# Substitutions in a nanobody against a Congregibacter DUF4174 protein

The starting design was a 117-residue nanobody (VHH) modelled against a helix and neighbouring loop of a DUF4174 domain-containing protein from an unclassified Congregibacter. The target sequence may be just one domain of that protein.

Target: MKKFLFALLSICVAATVSAQNSDLLTDLHELRWEYRILVVNEPEAPQELIVRLQDNAEALNERRLAWFMISGNELRSNYVGPVANELRNNILLRLDPAVNDVILMGLDGGVKARGDEIDLEALYGTIDAMPMRRSELRK

Starting nanobody: QVQLQESGGGLVQPGGSLRLSCAASGSTISNYNLGWYRQAPGKQRELVAAITSSGITGYADSVKGRFTISRDNAKNTVYLQMNSLKPEDTAVYYCTAVDTYTNTDYWGQGTQVTVSS

Computed backbone of the complex, before any changes:
């Protein structure tokens, strides 16, 4: 509950601040220092992956992870705010289209890990080893 | 590492055309994803067109069918062909290159496009 409230508060604060300019998320850089970002390009079984990510929402939200999945012409995400159509184009700038790719970005927007499929336990381990995550857990 | 310089901007009447060029130096563009952004006075910068290293393109809804992004790796140059220009296309246009391995963005200095009747 309290971690939900912090996540909801962050989203609500971002949403109320975003109302100054635009409600729509247009660029992943807007999420720096608010979210860690997981980008998934063309996963083999996208609907099954979405269900698995949704089933793990509490663990992902507690780590402030926003995931974005490209599958064909579709962009899916756990981001609760409105998303501009142009965000897919921004994400395409960040991908290596020659591979099916999974990219983890830290709070600073830097690439922290890359792979070809998602392993949630490995993802949690990678995030939990990050210096800013360890700082979060001590405070 | 890569340096980008835009050219080809100017004043054009509505319905006209312009071709923007972005010349890269310091590194080849062949492994970069490339984009064109624009920023009008008082507005947020927006991504207008993108082209990946493999040639996949994407466009903002406001320019689809009128603008075409292309790349010429042999000339180390990315282009934006702009047709059927409208006053709302008036902006400074910026070329970008993205190193997808490091998520590092490189930016040009920008070129002004003014569409005025």

Numbering runs sequentially along each chain, without an antibody scheme. Every structure and binding effect here came from computation, not experiment.

The binder's Asn33, Tyr37, Leu47, Ala50 and Val98 gathered around Leu93 on the target helix. Binder Tyr59 and Asp61 hydrogen-bonded to target Asn89 and Asn85, while Asp105 in CDR3 formed a salt bridge with target Arg94. All substitutions were in the binder, each round starting from the current lead.

## Round 1: Gly58Asp

With Gly58Asp, predicted binding worsened sharply. This CDR2 glycine had only grazed target Asn89, and the variant had no reliable pose. A charged side chain may have fitted poorly so near the helix.

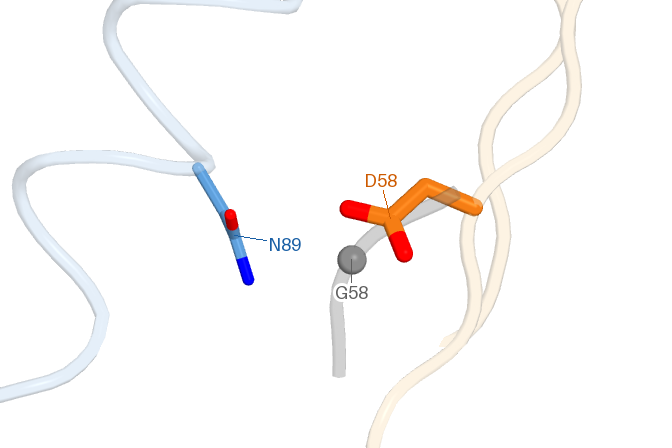
Gly58Asp near target Asn89, with the old side chain gray, the new one orange and target residues blue, as in all close-ups. Each close-up shows one of several predicted models, with close polar atoms joined by dashes; the text goes by what most predictions agree on, which may be fewer bonds.

## Round 2: Asn33Asp, Thr102Ile, Asn103Gln

Honestly, this triple mutant looked like a big step backward in the model. Asn33 in CDR1 had hydrogen-bonded to the backbone of target Leu92, Leu93 and Leu95. In CDR3, Thr102 had brushed target Val111, and Asn103 had bonded to Arg94 and Gly109. Aspartate lacks asparagine's donor group, a possible cause, but no dependable pose emerged and the substitutions could not be separated.

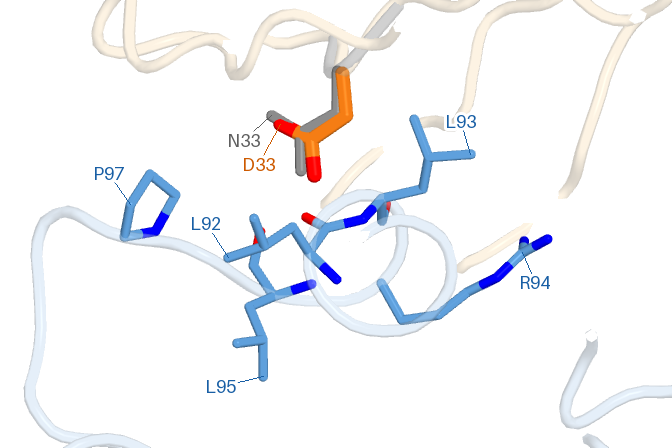
Asn33Asp, overlaid on the earlier pose, near target Leu92, Leu93 and Leu95.

## Round 3: Ala50Gly, Ser53Lys, Thr100Ala

This variant was predicted to bind more tightly than the current lead, and replaced it. In CDR2, Gly50 gave up most of alanine's contact with target Leu93, while neither residue at 53 made steady contact. Ala100 in CDR3 stopped packing against target Arg94 but kept Leu95 and a backbone bond to Arg114. The binder shifted, bringing its Thr52 against target Leu93 and Asp96. The smaller side chains may have allowed that reseating.

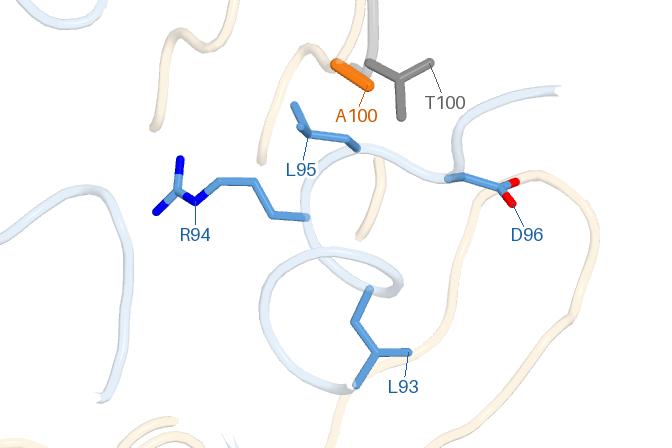
Thr100Ala beside target Arg94 and Leu95.

## Round 4: Asn103Gln

Asn103Gln alone was a predicted gain for binding and was carried forward. Glutamine kept the hydrogen bond to target Arg94, trading a Leu95 contact and a Gly109 backbone bond for packing against Arg94, Gly109 and Gly110. Binder Ser54 and Tyr101 gained bonds to target Asp96 and Val111, though Leu47 lost some packing. The extra methylene probably gave useful reach, in a background different from round 2's.

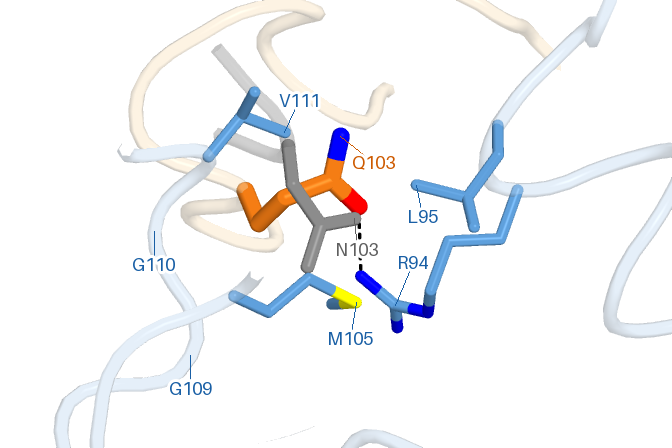
Asn103Gln among target Arg94, Gly109 and Gly110.

## Round 5: Asn33Pro

Following Asn33Pro, the binder was expected to bind far more weakly. Proline could not replace the asparagine's hydrogen bond to the backbone of target Arg94, and it also restricts the loop. Either might have mattered in this background, but the pose was too uncertain to say.

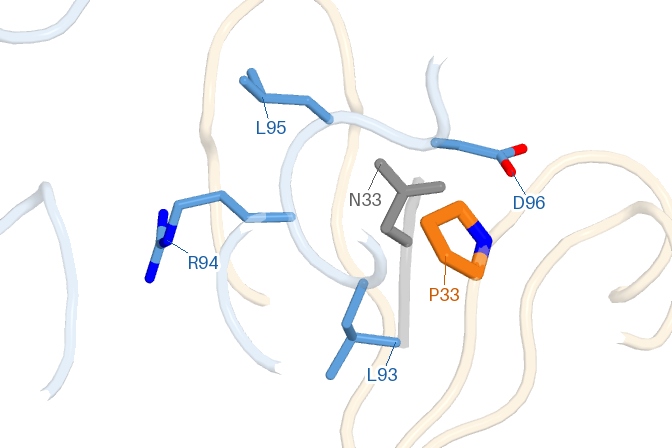
Asn33Pro near target Leu93 and Arg94.

## Round 6: Asn33Pro, Leu34Val, Ala100Lys

For these three together, computed binding fell steeply, and the complex could not be placed with confidence. Binder Leu34 had made no steady contact, and Ala100 had only skimmed target Val111. The additions did not rescue proline here, which said little about their individual merits.

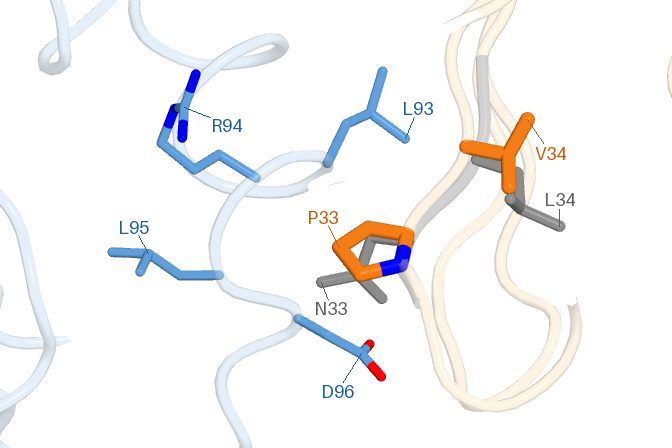
Asn33Pro and Leu34Val, overlaid on the earlier pose, near target Leu93 and Arg94.

## Round 7: Gly50Ala, Ile56Ser, Tyr101Arg

This mutant looked like a major setback for predicted binding. Ala50 regained packing against target Leu93, but Ser56 in CDR2 lost isoleucine's light touch on Leu93 and Asp96. At 101 in CDR3, a backbone bond to target Arg114 replaced the one to Val111. The pose moved, and binder Thr52 lost its Leu93 packing and Asp96 bond, so a weakened CDR2 grip may have contributed.

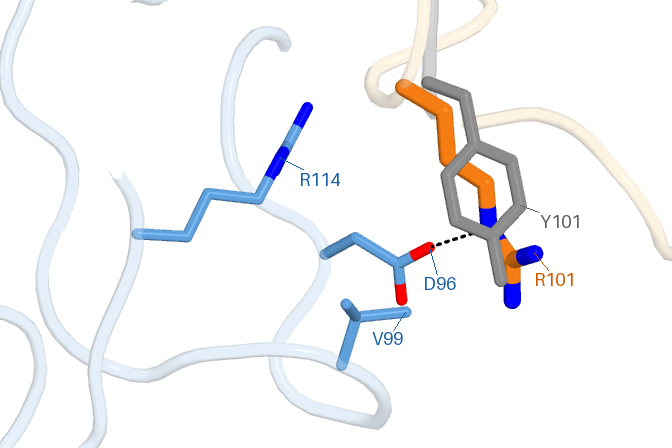
Tyr101Arg near target Asp96 and Arg114, with the old binder overlaid on the new pose.

## Round 8: Thr52Leu, Lys53Thr, Asp105Gln

The variant came out as likely much looser than the current lead. Leu52 packed against target Leu93 and Pro97 but lacked threonine's hydroxyl for bonding to Asp96, which position 53 still only brushed. Gln105 reduced the salt bridge with target Arg94 to a hydrogen bond. As the pose shifted, binder Ser54 also lost its Asp96 bonds. Weakening both polar anchors plausibly explained the drop.

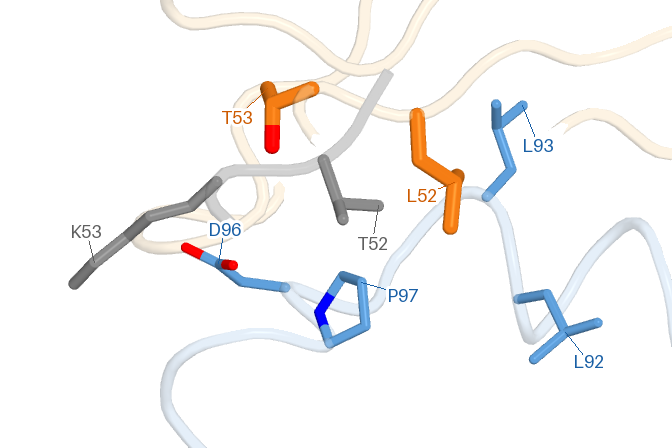
Thr52Leu and Lys53Thr near target Leu93, Asp96 and Pro97.

## Round 9: Ile56Phe, Tyr101Ile, Thr102His

This set was about neutral for predicted binding, so the lead stayed. Phe56 packed against target Leu92 and Leu93, with no net benefit in this combination. Ile101 kept the backbone bond to target Val111, and His102 remained marginal beside Gly109 and Gly110. Both CDR3 positions seemed tolerant, perhaps because their side chains did little at the interface.

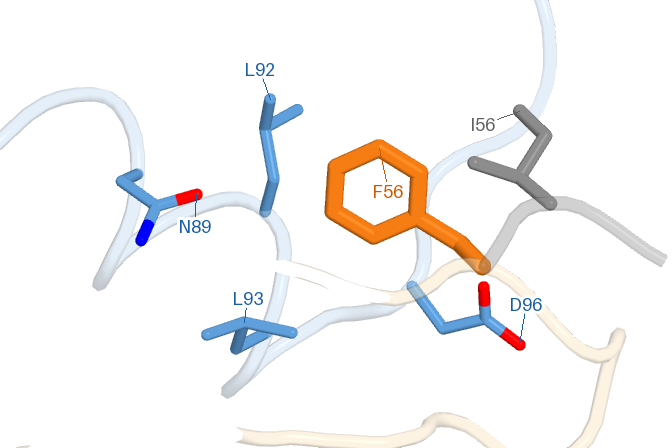
Ile56Phe beside target Leu92 and Leu93.

## Round 10: Gly50Ala, Ile56Gln, Ala100Lys

Following these substitutions, the binder was predicted to bind more strongly and became the current lead. Ala50 again packed against target Leu93. Gln56 went beyond isoleucine's glancing contacts, packing against target Leu92 and bonding to Asp96 and the Pro97 backbone. Lys100 lay against target Leu95 and formed a salt bridge with Asp96, despite the nearby positive Arg114.

Long side chains with polar tips probably suited this mix of leucines and an exposed acid. Ala50 and Lys100 had each appeared in a poorer variant, so context evidently mattered.

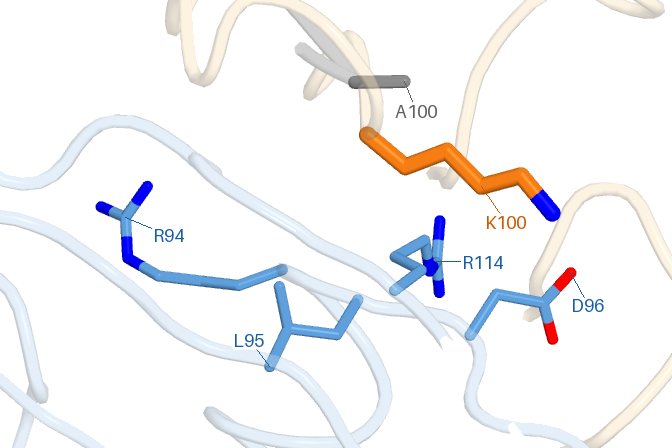
Ala100Lys among target Leu95, Asp96 and Arg114.

## Round 11: Asn33Pro, Leu34Val, Lys53Ser

With this trio, modelled binding improved, and all three were carried forward. Pro33 gave up a bond to the backbone of target Leu93 but packed against Leu93 and Asp96. Val34, like leucine, hardly reached Leu93. Ser53 bonded to target Asp96 through both backbone and side chain, where lysine had only grazed it.

The pose shifted: binder Gln56 reached target Asn41 and Glu42, and Thr57 bonded to Arg88, while Thr52 and Ser54 lost Asp96 bonds and Ala50 eased off Leu93. This variant differed from round 6's only by Ala50, Ser53 and Gln56, suggesting that proline's value depended on CDR2.

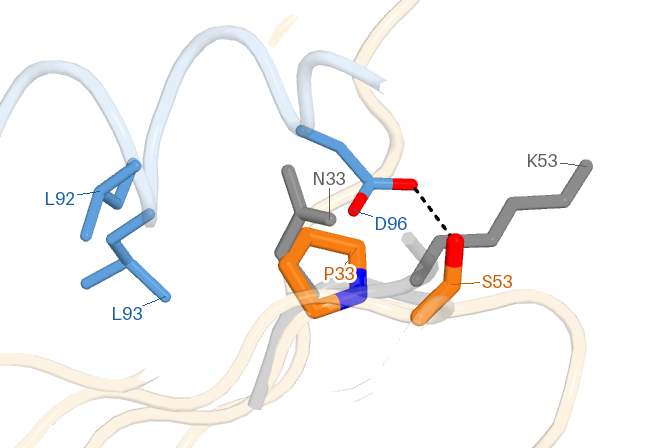
Asn33Pro and Lys53Ser near target Leu93 and Asp96, with the old binder overlaid on the new pose.

## Round 12: Ser53Thr, Gln56Glu, Gln103Asn

The prediction made this mutant look like a step backward. Thr53 preserved the bonds to target Asp96. Glu56 kept the Asn41 bond and gained a salt bridge with target Arg88, but now faced Glu42 with a like charge. The shorter Asn103 lost glutamine's bond to the Arg94 backbone, and binder Lys100 came off target Leu95. Repulsion and lost reach were both plausible costs.

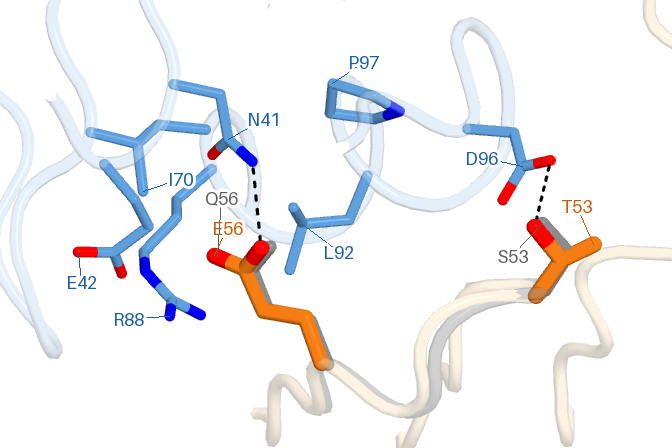
Gln56Glu and Ser53Thr near target Glu42, Arg88 and Asp96.

## Round 13: Ala50Tyr, Thr52Lys, Ser54Tyr

This variant was computed to be far looser than the current lead. Tyr50 added packing against target Asn89, Leu92 and Leu93. Lys52 exchanged Leu92 for Pro97, which Ser54 had brushed, and Tyr54 found no steady partner. The binder moved, and its Gln56 lost target Asn41, Glu42 and Leu92. The added bulk may have levered CDR2 out of place.

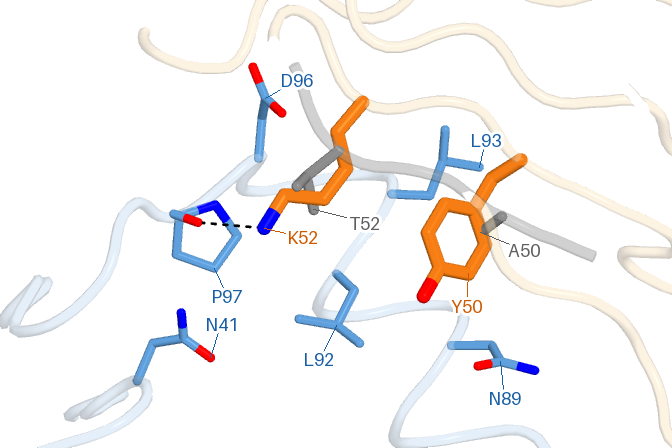
Thr52Lys and Ala50Tyr near target Asn89, Leu93 and Pro97.

## Round 14: Pro33Ile, Gly58Ala, Asp105Lys

Together these were a large predicted loss for binding. Ile33 kept proline's packing partners, and Ala58 pressed against target Asn89. Lys105 abolished the salt bridge with target Arg94, while framework Tyr37 and Leu47 lost helix contacts. The charge reversal was a natural suspect, though crowding at 58 could also have contributed.

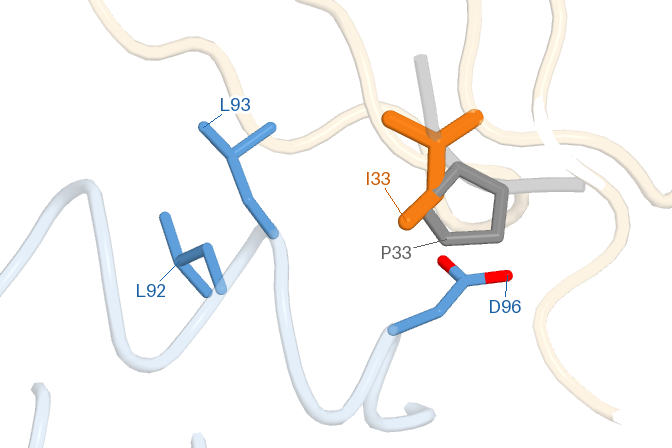
Pro33Ile beside target Leu93 and Asp96.

## Round 15: Pro33Tyr, Gly35Ile, Gln103Ser

Following these changes, expected binding was much weaker, with no trustworthy pose. Pro33 and Gly35 in CDR1 had both faced target Leu93, so larger residues may have crowded it. Ser103 was probably too short for glutamine's bond to the target Arg94 backbone.

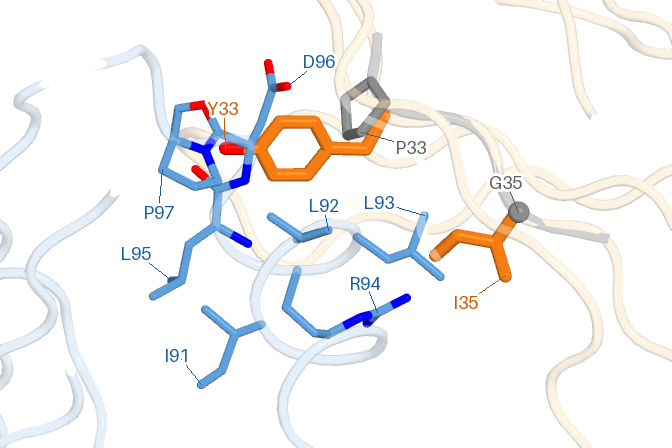
Pro33Tyr and Gly35Ile, overlaid on the earlier pose, near target Leu93 and Asp96.

## Round 16: Gln56Arg

With Gln56Arg, predicted binding worsened. Arginine formed a salt bridge with target Glu42 but approached the positive Arg88 and gave up Asn41 and Leu92. Binder Thr52 also lost packing against target Asp96. This mirrored round 12: between opposite charges, either sign apparently met a repelling neighbour.

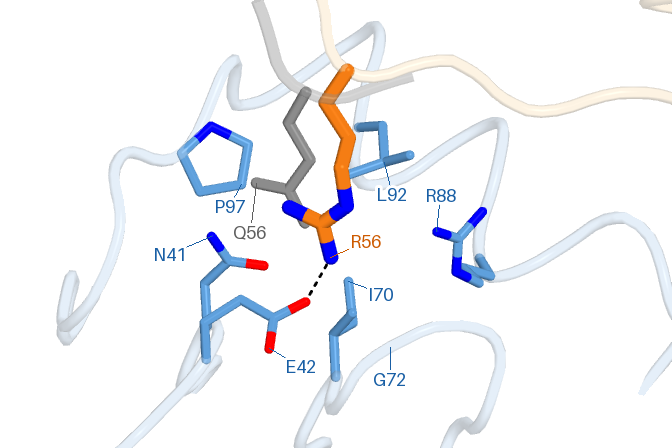
Gln56Arg near target Asn41, Glu42 and Arg88.

## The resulting design

The best design overall came from round 11, with a confidently modelled interface and far better predicted binding than the start. Its net substitutions were Asn33Pro, Leu34Val, Ile56Gln, Thr100Lys and Asn103Gln.

Final nanobody: QVQLQESGGGLVQPGGSLRLSCAASGSTISNYPVGWYRQAPGKQRELVAAITSSGQTGYADSVKGRFTISRDNAKNTVYLQMNSLKPEDTAVYYCTAVDKYTQTDYWGQGTQVTVSS

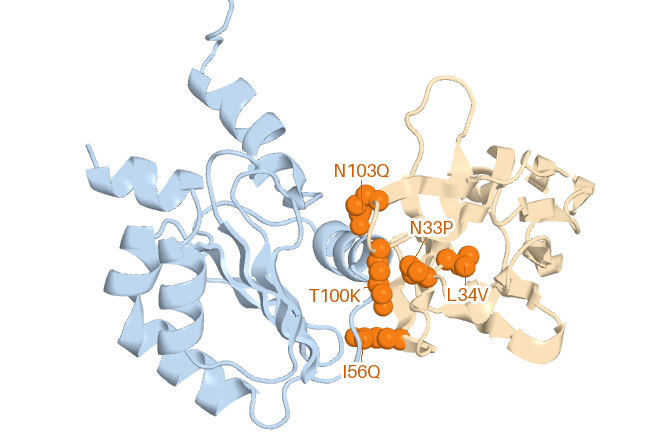
The final complex, with the target pale blue, the binder pale orange and side chains that differ from the start as orange spheres.

## What this target wants from a binder

The predictions favor nonpolar packing around target Leu93 from binder Pro33, Tyr37, Leu47 and Val98, with small residues nearby at 35, 50 and 58. Binder Thr57, Tyr59 and Asp61 hold the helix at target Arg88, Asn89 and Asn85.

Around that core, they favor serving target Asp96 with small hydroxyl residues at binder 52 and 53 and a lysine at 100. Target Arg94 suits an acid at 105 and glutamine's reach at 103. Binder position 56 appears best with a neutral amide that can bond to target Asn41 and Glu42 while resting against Leu92.

They argue against charge at 56 or 58, losing the acid at 105, and bulk facing the helix, although much of that evidence came from combined substitutions. Proline at 33 is favored only in context, here alongside Ala50, Ser53 and Gln56.